# An antibody Fv against dynein light chain roadblock

A phenylalanine sat in a loop just past the target's first helix, and in the starting model several antibody side chains gathered around its ring. The target was dynein light chain roadblock from Diacronema lutheri, possibly one domain of it, and the binder was an antibody Fv. All structures and outcomes here were computed, with no affinity measurements behind them.

Target sequence: MSTEIEETVKRLTSFKGVKGLFVINQDGIPIRYTFEPELVTHYAALVHQLVNQTRAIVRELDSTDDLVTLRVRSKNHELIIAPEKEYCMCVVHIPDVTHD

Starting Fv: VH: EVQLVQSGAEVKKPGESLKISCKGSGYTSTNYFIGWVRQMPGKGLEWMGFIFLLIGLTNYAPSFQGQVTISADKSISTAYLQWSSLKASDTAMYYCARHDFSEENSPMDSWGQGTLVTVSS VL: DIQMTQSPSSLSASVGDRVTITCRASQSISSWLAWYQQKPGKAPKLLIYAASKLQSGVPSRFSGSGSGTDFTLTISSLQPEDFATYYCQQSDSLPFTFGQGTKVEIK

Predicted structure:
């Protein structure tokens, strides 16, 4: 794991509302995480499948396009998913709804 | 090579809104934080906060929390600094700069040219 | 917040002089300290990162030293293009605070 990812994770975990995060490689294997190993393995598998399917949808609608960011807002939190060249980062975040 | 190009100088009146931009080029899809720095006339540098471009999450210096909004549009590699209601005390030069954490926490290695904001009645 | 205090606030020097600027942090910042040069009307330019590492393209007459709370920027032989204001900045903990600056002027 590169020093870049470690520093980025360190900075992000200090942000308000960040409950945790994980980084998966291009095969969907978690390479950095703040959750228990069993929980992150489950999250990684689901997020990897979701990203692959969502990317396929975006490219089906326009073959010159690509997935930039995926946000999944549920009742209790938000998953912010950002694909990169060699990895994908997922942040579990509690949005601040009191200030719009 | 990474370049940051800021929007042009602004002359505003108190109470008006403003959004200035910082567009990056030469990015290679790596992780970047874009920070904003204020320099009041004749004064030093003040770090205002930064945004992680990839995720769109921000962190503000306490004295700027609630005073400005930092945002980004990742798809066009652009960060923004925004005021809902300008004050005369907002008159300053505003710089954007990249925080590249790839090598030993190199804090601000590429800087925009600055945007002069003048707020006068 | 970590307070960064530079010394001196200003100095006058001649071309060829050895110039030393200090920066003190209110708590240990390990080696997470950068030095910047700013000329009037221009954006700051990174000189030194990680307390002692020279940024690419910066002349070797610039050097940095220190760790913990006390840091030093040294210009071994001052050149005409070095008359500027110099800032330190810590990046150990948020918010990433600057020192107040040191103006280097022609004597």
């Amino acid at each position: 794991m590169s020093t870049e990812i470690e520093e980025t994770v360190k900075r992000l975990t200090s942000f308000k509302g960040v409950k945790g995060l994980f980084v998966i490689n291009q095969d969907g294997i978690p390479i950095r995480y703040t959750f228990e190993p069993e929980l992150v393995t489950h999250y990684a598998a689901l997020v990897h499948q979701l990203v692959n399917q969502t990317r396929a949808i975006v490219r089906e609608l326009d073959s010159t396009d690509d997935l930039v960011t995926l946000r999944v807002r549920s009742k209790n939190h938000e998953l912010i998913i950002a694909p990169e060249k060699e990895y994908c980062m997922c942040v579990v975040h509690i949005p601040d709804v009191t200030h719009d | 090579e990474v370049q940051l190009v800021q929007s042009g100088a602004e002359v505003k009146k108190p109470g008006e809104s403003l959004k200035i931009s910082c567009k990056g080029s030469g990015y290679t899809s790596t992780n970047y934080f874009i920070g904003w720095v204020r320099q009041m006339p004749g004064k030093g540098l003040e770090w205002m906060g930064f945004i992680f471009l990839l995720i769109g999450l921000t962190n503000y210096a306490p004295s700027f929390q609630g005073q400005v909004t930092i945002s980004a549009d990742k798809s066009i590699s652009t960060a923004y600094l925004q005021w809902s209601s300008l004050k005369a005390s907002d008159t300053a030069m505003y710089y954007c700069a990249r925080h590249d954490f790839s090598e030993e926490n190199s804090p601000m290695d590429s800087w925009g040219q600055g945007t002069l904001v003048t707020v006068s009645s | 917040d970590i307070q960064m205090t530079q010394s001196p606030s200003s100095l006058s020097a001649s071309v060829g002089d050895r110039v030393t600027i200090t920066c003190r942090a209110s708590q240990s910042i390990s080696s997470w300290l950068a030095w910047y040069q700013q000329k009037p009307g221009k954006a700051p330019k990174l000189l030194i990162y990680a307390a002692s590492k020279l940024q690419s393209g910066v002349p070797s007459r610039f050097s940095g030293s220190g760790s913990g709370t006390d840091f030093t920027l040294t210009i071994s032989s001052l050149q005409p293009e070095d008359f500027a204001t110099y800032y330190c900045q810590q990046s150990d903990s948020l918010p990433f605070t600057f020192g107040q600056g040191t103006k280097v002027e022609i004597k």

Binder residues carry H: for the heavy chain or L: for the light chain and are numbered sequentially along each, not by an antibody scheme. Target residues have no prefix.

The phenylalanine, F15, touched H:F33, H:F50, H:L57 and H:N59. The helix before it presented E7, T8, R11 and L12, with the light chain meeting R11. Neighboring strands offered I80, A82, M89 and V91 to CDR-H2. Each design was made from the best one so far, called the template, and compared with it.

## The heavy-chain loops across helix and strands

Design 1 made H:L57V, and with this mutation binding would probably be severely compromised. The CDR-H2 leucine had rested against F15, I80 and H93, linking the loop to the strands. With valine, the complex could not be modelled reliably. Valine is shorter and branches closer to the backbone, so it may have failed to span that gap.

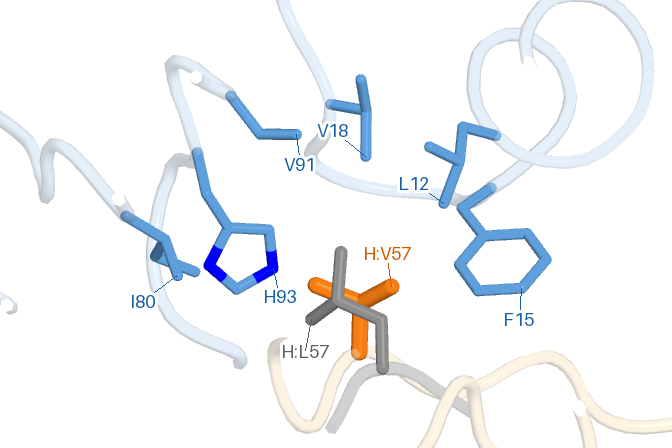
H:L57V near F15, I80 and H93, with the old side chain in gray, the new one in orange and target residues in blue. These views use one predicted model apiece and draw its polar contacts as dashes; the description keeps to bonds found in a majority of the models.

Design 2 carried H:T28S/H:S102R and was likely on par with the template. Position 28 in CDR-H1 had no lasting target contact as either residue. In CDR-H3, H:S102 had grazed T3 and E4, but arginine found no stable partner despite the nearby acid. Framework residue H:K74 gained a hydrogen bond to the P83 backbone, without evident benefit. The template stayed unchanged.

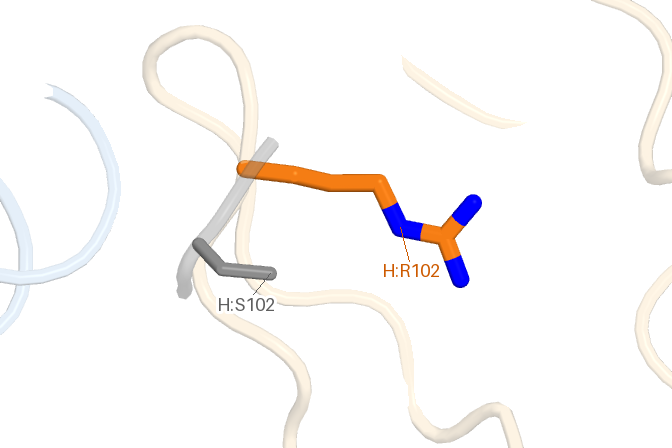
H:S102R with the old binder laid onto the new pose, and no target residue close enough to be drawn.

For design 3, H:F52H, my guess was that binding remained about the same. The CDR-H2 phenylalanine had touched T8, L12 and M89, whereas the smaller, more polar histidine kept only L12. H:F33 picked up contact with R11, perhaps offsetting the loss. The mutation was not retained.

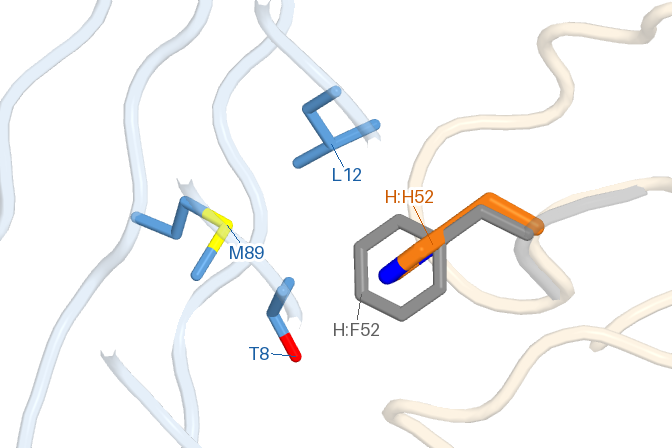
H:F52H beside T8, L12 and M89.

Where H:F101L was made, in design 4, predicted affinity climbed. The CDR-H3 phenylalanine had lain against E7 and R11, while leucine lay against E4 and E7, nearer the start of the helix. H:F33 now reached R11, H:N31 hydrogen-bonded to T8, and H:N105 formed a backbone hydrogen bond with E7, although H:I55 lost M89. The less bulky side chain plausibly let neighboring residues settle against the helix. This became the template.

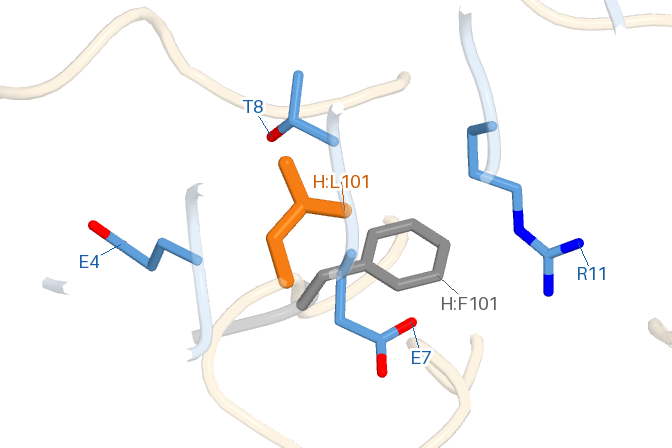
H:F101L beside E4, E7, T8 and R11.

Design 5 applied H:F52H to the new template, and binding would probably be improved by it. Once again histidine kept L12 and gave up T8 and M89. This time, however, H:L101 took up T8, H:I55 recovered M89, and the H:T30 backbone hydrogen-bonded to E84. The neighbors seemed to cover what the smaller ring had vacated. A mutation that had been neutral alone was thus favored alongside H:L101, and it was carried forward.

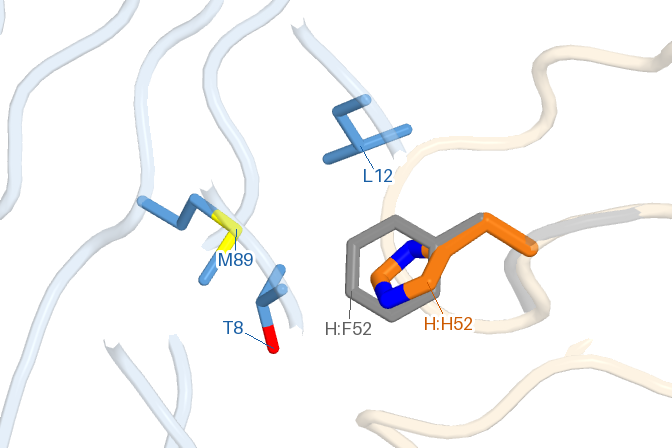
H:F52H with T8, L12 and M89 on the template carrying H:L101.

## The F15 patch and its surroundings

Design 6, H:F33Q/H:L57Y, was likely a far poorer binder than the template. H:F33 in CDR-H1 had covered R11, L12 and F15, while H:L57 met F15, I80 and H93. No trustworthy binding arrangement emerged for the mutant. Glutamine put a polar amide on a largely nonpolar patch and tyrosine added bulk beside it, but their effects could not be separated. Both were discarded.

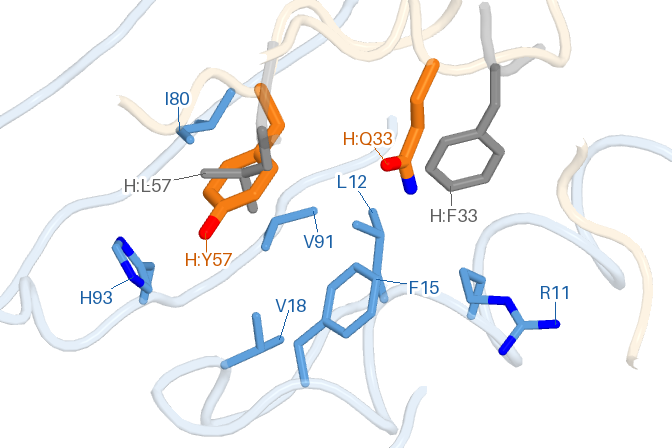
H:F33Q/H:L57Y among R11, L12, F15, I80 and H93.

With H:T30A, design 7, I expected binding to be essentially unchanged. The CDR-H1 threonine had hydrogen-bonded to E84 through both backbone and side chain, and alanine kept the backbone bond. The hydroxyl apparently added little, as is common when water competes for a polar partner. The template kept threonine.

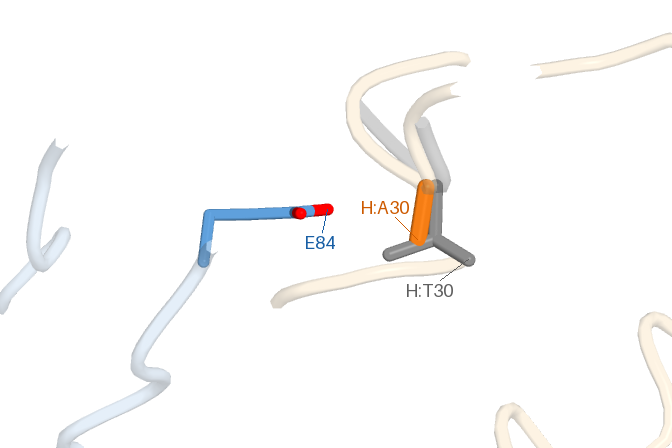
H:T30A next to E84.

Where design 8 introduced H:L101Y, modelled affinity fell steeply. Leucine had contacted E7 and T8. Tyrosine contacted E7 and R11, much as the original phenylalanine had, and added a hydrogen bond to R11. Meanwhile H:N105 lost its hydrogen bonds to E7 and K10. An aromatic ring here probably disturbed the fit of CDR-H3 by more than the new bond could repay, and leucine stayed.

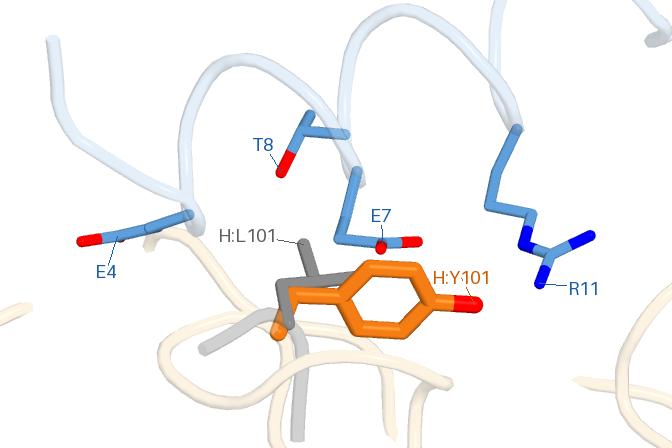
H:L101Y beside E4, E7, T8 and R11.

Design 9 combined H:L54R/H:L57Y, which would probably leave binding badly compromised. H:L54 had rested on A82 and M89, whereas arginine formed salt bridges with E4 and E84 and a hydrogen bond to Y87. Tyrosine kept the contacts of H:L57 and added L12 and V18.

These looked like gains, but the binder shifted on the target. H:H52 lost L12, H:F33 lost R11, and the H:T30 backbone let go of E84. The larger side chains may have made their contacts by displacing the rest of the interface. Tyrosine at 57 had also appeared in design 6, but was never tested alone. Neither mutation was kept.

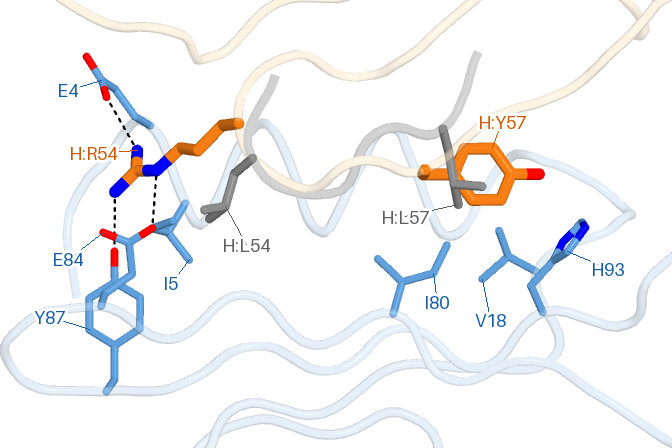
H:L54R/H:L57Y with E4, V18, I80, E84, Y87 and H93.

## The rim around K10, R11 and E84

Design 10 bore L:W32F/L:D92Y and was likely a much weaker binder than the template. In CDR-L1, phenylalanine made firmer contact with K10 than tryptophan had. In CDR-L3, position 92 only brushed R11 as either residue. H:N105 lost its hydrogen bond to K10. Removing a negative charge near K10 and R11 may have hurt, but these small contact changes did not explain so large a drop. The pair was left out.

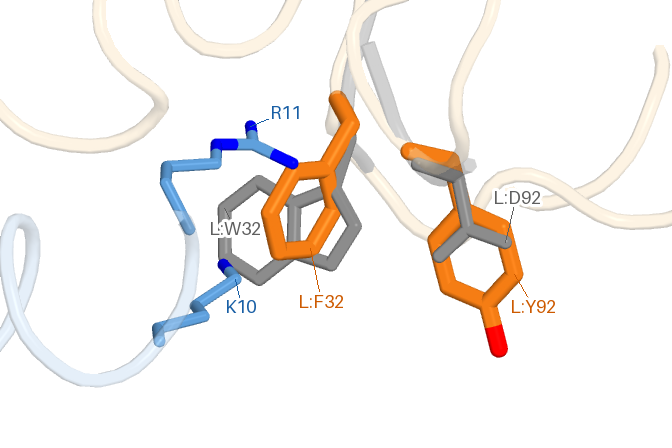
L:W32F/L:D92Y near K10 and R11.

For design 11, H:S29Y/H:S106I, my guess was that binding weakened greatly. Both serines had lain at the margin, H:S29 near E4 and E84, and H:S106 near E7 and R11. The mutant could not be placed on the target with confidence. Either bulky replacement might have crowded the interface or reshaped its own loop, so slight contact was no guarantee of spare room. The serines stayed.

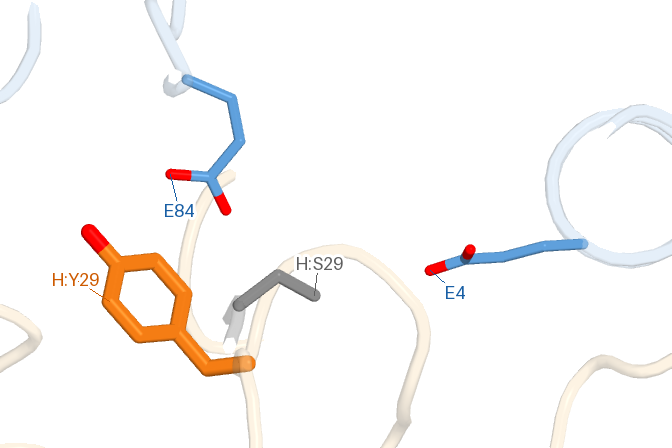
H:S29Y near E4 and E84, with the variant laid onto the earlier design's pose.

Where H:N105H was made, in design 12, predicted affinity was preserved. The CDR-H3 asparagine had hydrogen-bonded to E7, K10 and R11, while histidine merely skimmed E7 and R11. H:S102 gained contact with E4. Those hydrogen bonds were apparently dispensable here, suggesting that their loss was not the whole explanation for designs 8 and 10. The template was unchanged.

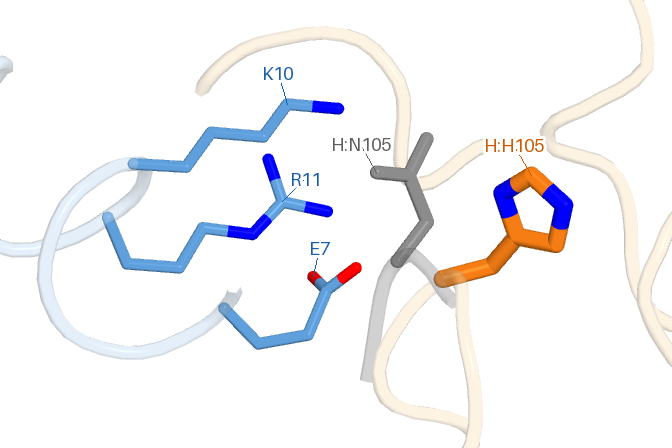
H:N105H beside E7, K10 and R11.

## The loop tips and the acidic side of the site

Design 13 made H:L54P/H:E104D, and binding would probably be improved as a result. Proline at the CDR-H2 tip lay against E84 in place of leucine's A82 and M89. H:I55 took over A82, and H:N31 gained contact with E4 and a hydrogen bond to Y87, though the H:T30 backbone lost E84.

In CDR-H3, H:E104 had hardly reached E7, and aspartate placed a like charge close to it, which is normally unfavorable. A compact, rigid proline may have helped the loops seat, but neither mutation was isolated. Both entered the template.

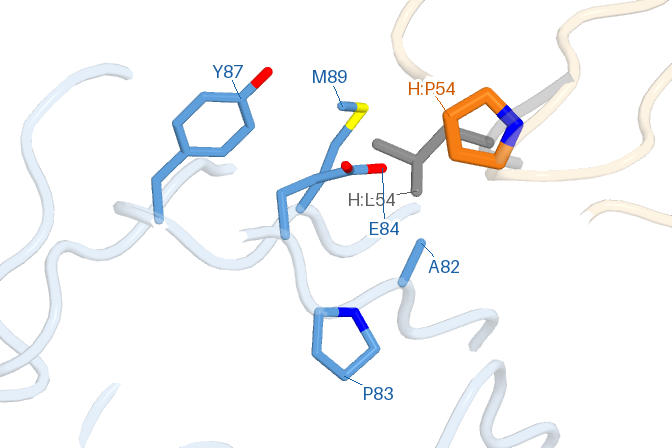
H:L54P among A82, P83, E84, Y87 and M89.

Design 14, H:T58S/H:E103K, was likely a better binder than the template. Position 58 in CDR-H2 only grazed F15 before and after, and position 103 in CDR-H3 only grazed T3 and E7, so contacts did not explain the gain. Swapping an acid for a base near the acidic start of the helix could have eased repulsion, although the serine might also have contributed. Both were carried forward.

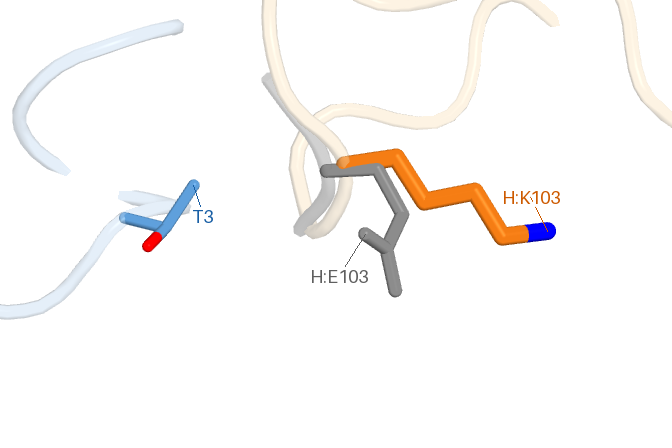
H:E103K near T3.

Design 15 tried H:L101Y on this template, and I expected it to weaken binding sharply. Leucine had touched E4, E7 and T8, while tyrosine again lay against E7 and R11. H:F33 and H:H52 picked up T8, but H:H52 lost the M89 contact it had by then acquired, and H:I55 lost A82. H:S106 switched its hydrogen bond from R11 to E7. The ring again seemed to unsettle its neighbors, and leucine was retained.

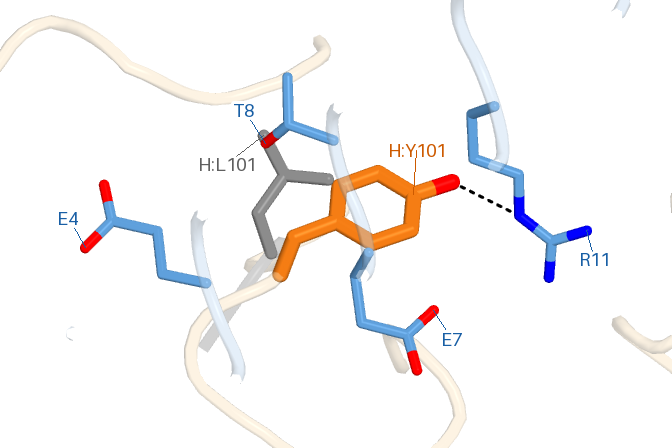
H:L101Y with E4, E7, T8 and R11 on the template from design 14.

Where design 16 made H:N31S, predicted affinity slipped. The CDR-H1 asparagine had hydrogen-bonded to E4, T8 and Y87 and touched E4 and M89. Serine kept E4 and Y87 but lost T8 and M89. H:L101 also lost T8, and H:H52 traded M89 for T8. The longer amide appeared better able to bridge helix and strand, so asparagine stayed.

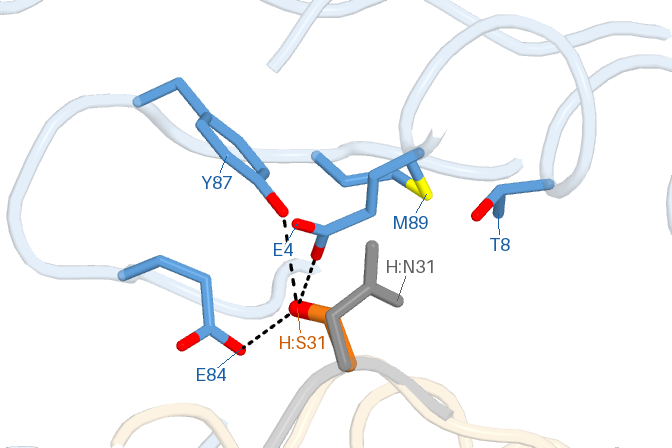
H:N31S among E4, T8, E84, Y87 and M89.

## The whole interface

Design 14 was the best overall, with a confidently modelled interface and far better predicted binding than the start. It carried H:F52H/H:L54P/H:T58S/H:F101L/H:E103K/H:E104D.

Final Fv: VH: EVQLVQSGAEVKKPGESLKISCKGSGYTSTNYFIGWVRQMPGKGLEWMGFIHLPIGLSNYAPSFQGQVTISADKSISTAYLQWSSLKASDTAMYYCARHDLSKDNSPMDSWGQGTLVTVSS VL: DIQMTQSPSSLSASVGDRVTITCRASQSISSWLAWYQQKPGKAPKLLIYAASKLQSGVPSRFSGSGSGTDFTLTISSLQPEDFATYYCQQSDSLPFTFGQGTKVEIK

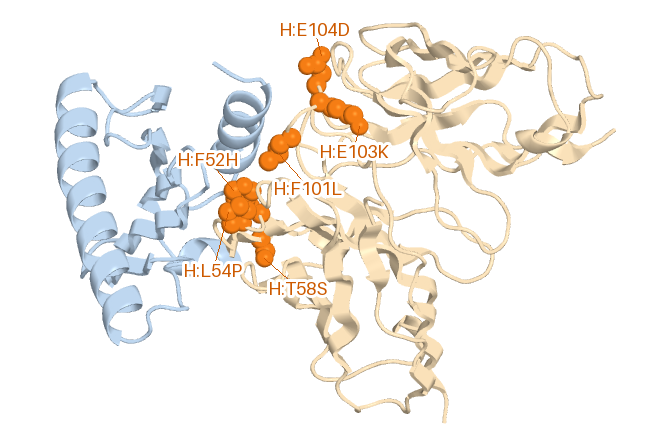
The final complex, with the target in pale blue, the binder in pale orange and side chains that differ from the start as orange spheres.

The predictions favored a nonpolar core, with H:F33 over R11, L12 and F15, H:I55 on the strands, and H:L57 between F15 and I80. H:F50 and L:F96 also covered F15 and R11 respectively, though they and H:I55 were never varied. Along the helix, the models preferred leucine at H:101, histidine at H:52 once that leucine was present, and asparagine at H:31. Proline at H:54 and lysine at H:103 were favored only as members of pairs.

They argued against valine at H:57, an aromatic ring at H:101 and serine at H:31. Paired mutations also advised caution with added bulk at H:29, H:54, H:57 or H:106, a polar residue at H:33, and changing L:W32 and L:D92 together. The polar side chains at H:30 and H:105 were replaceable. Overall, the modelled target rewarded side chains sized to let the loops sit together against it more than it rewarded extra hydrogen bonds or salt bridges.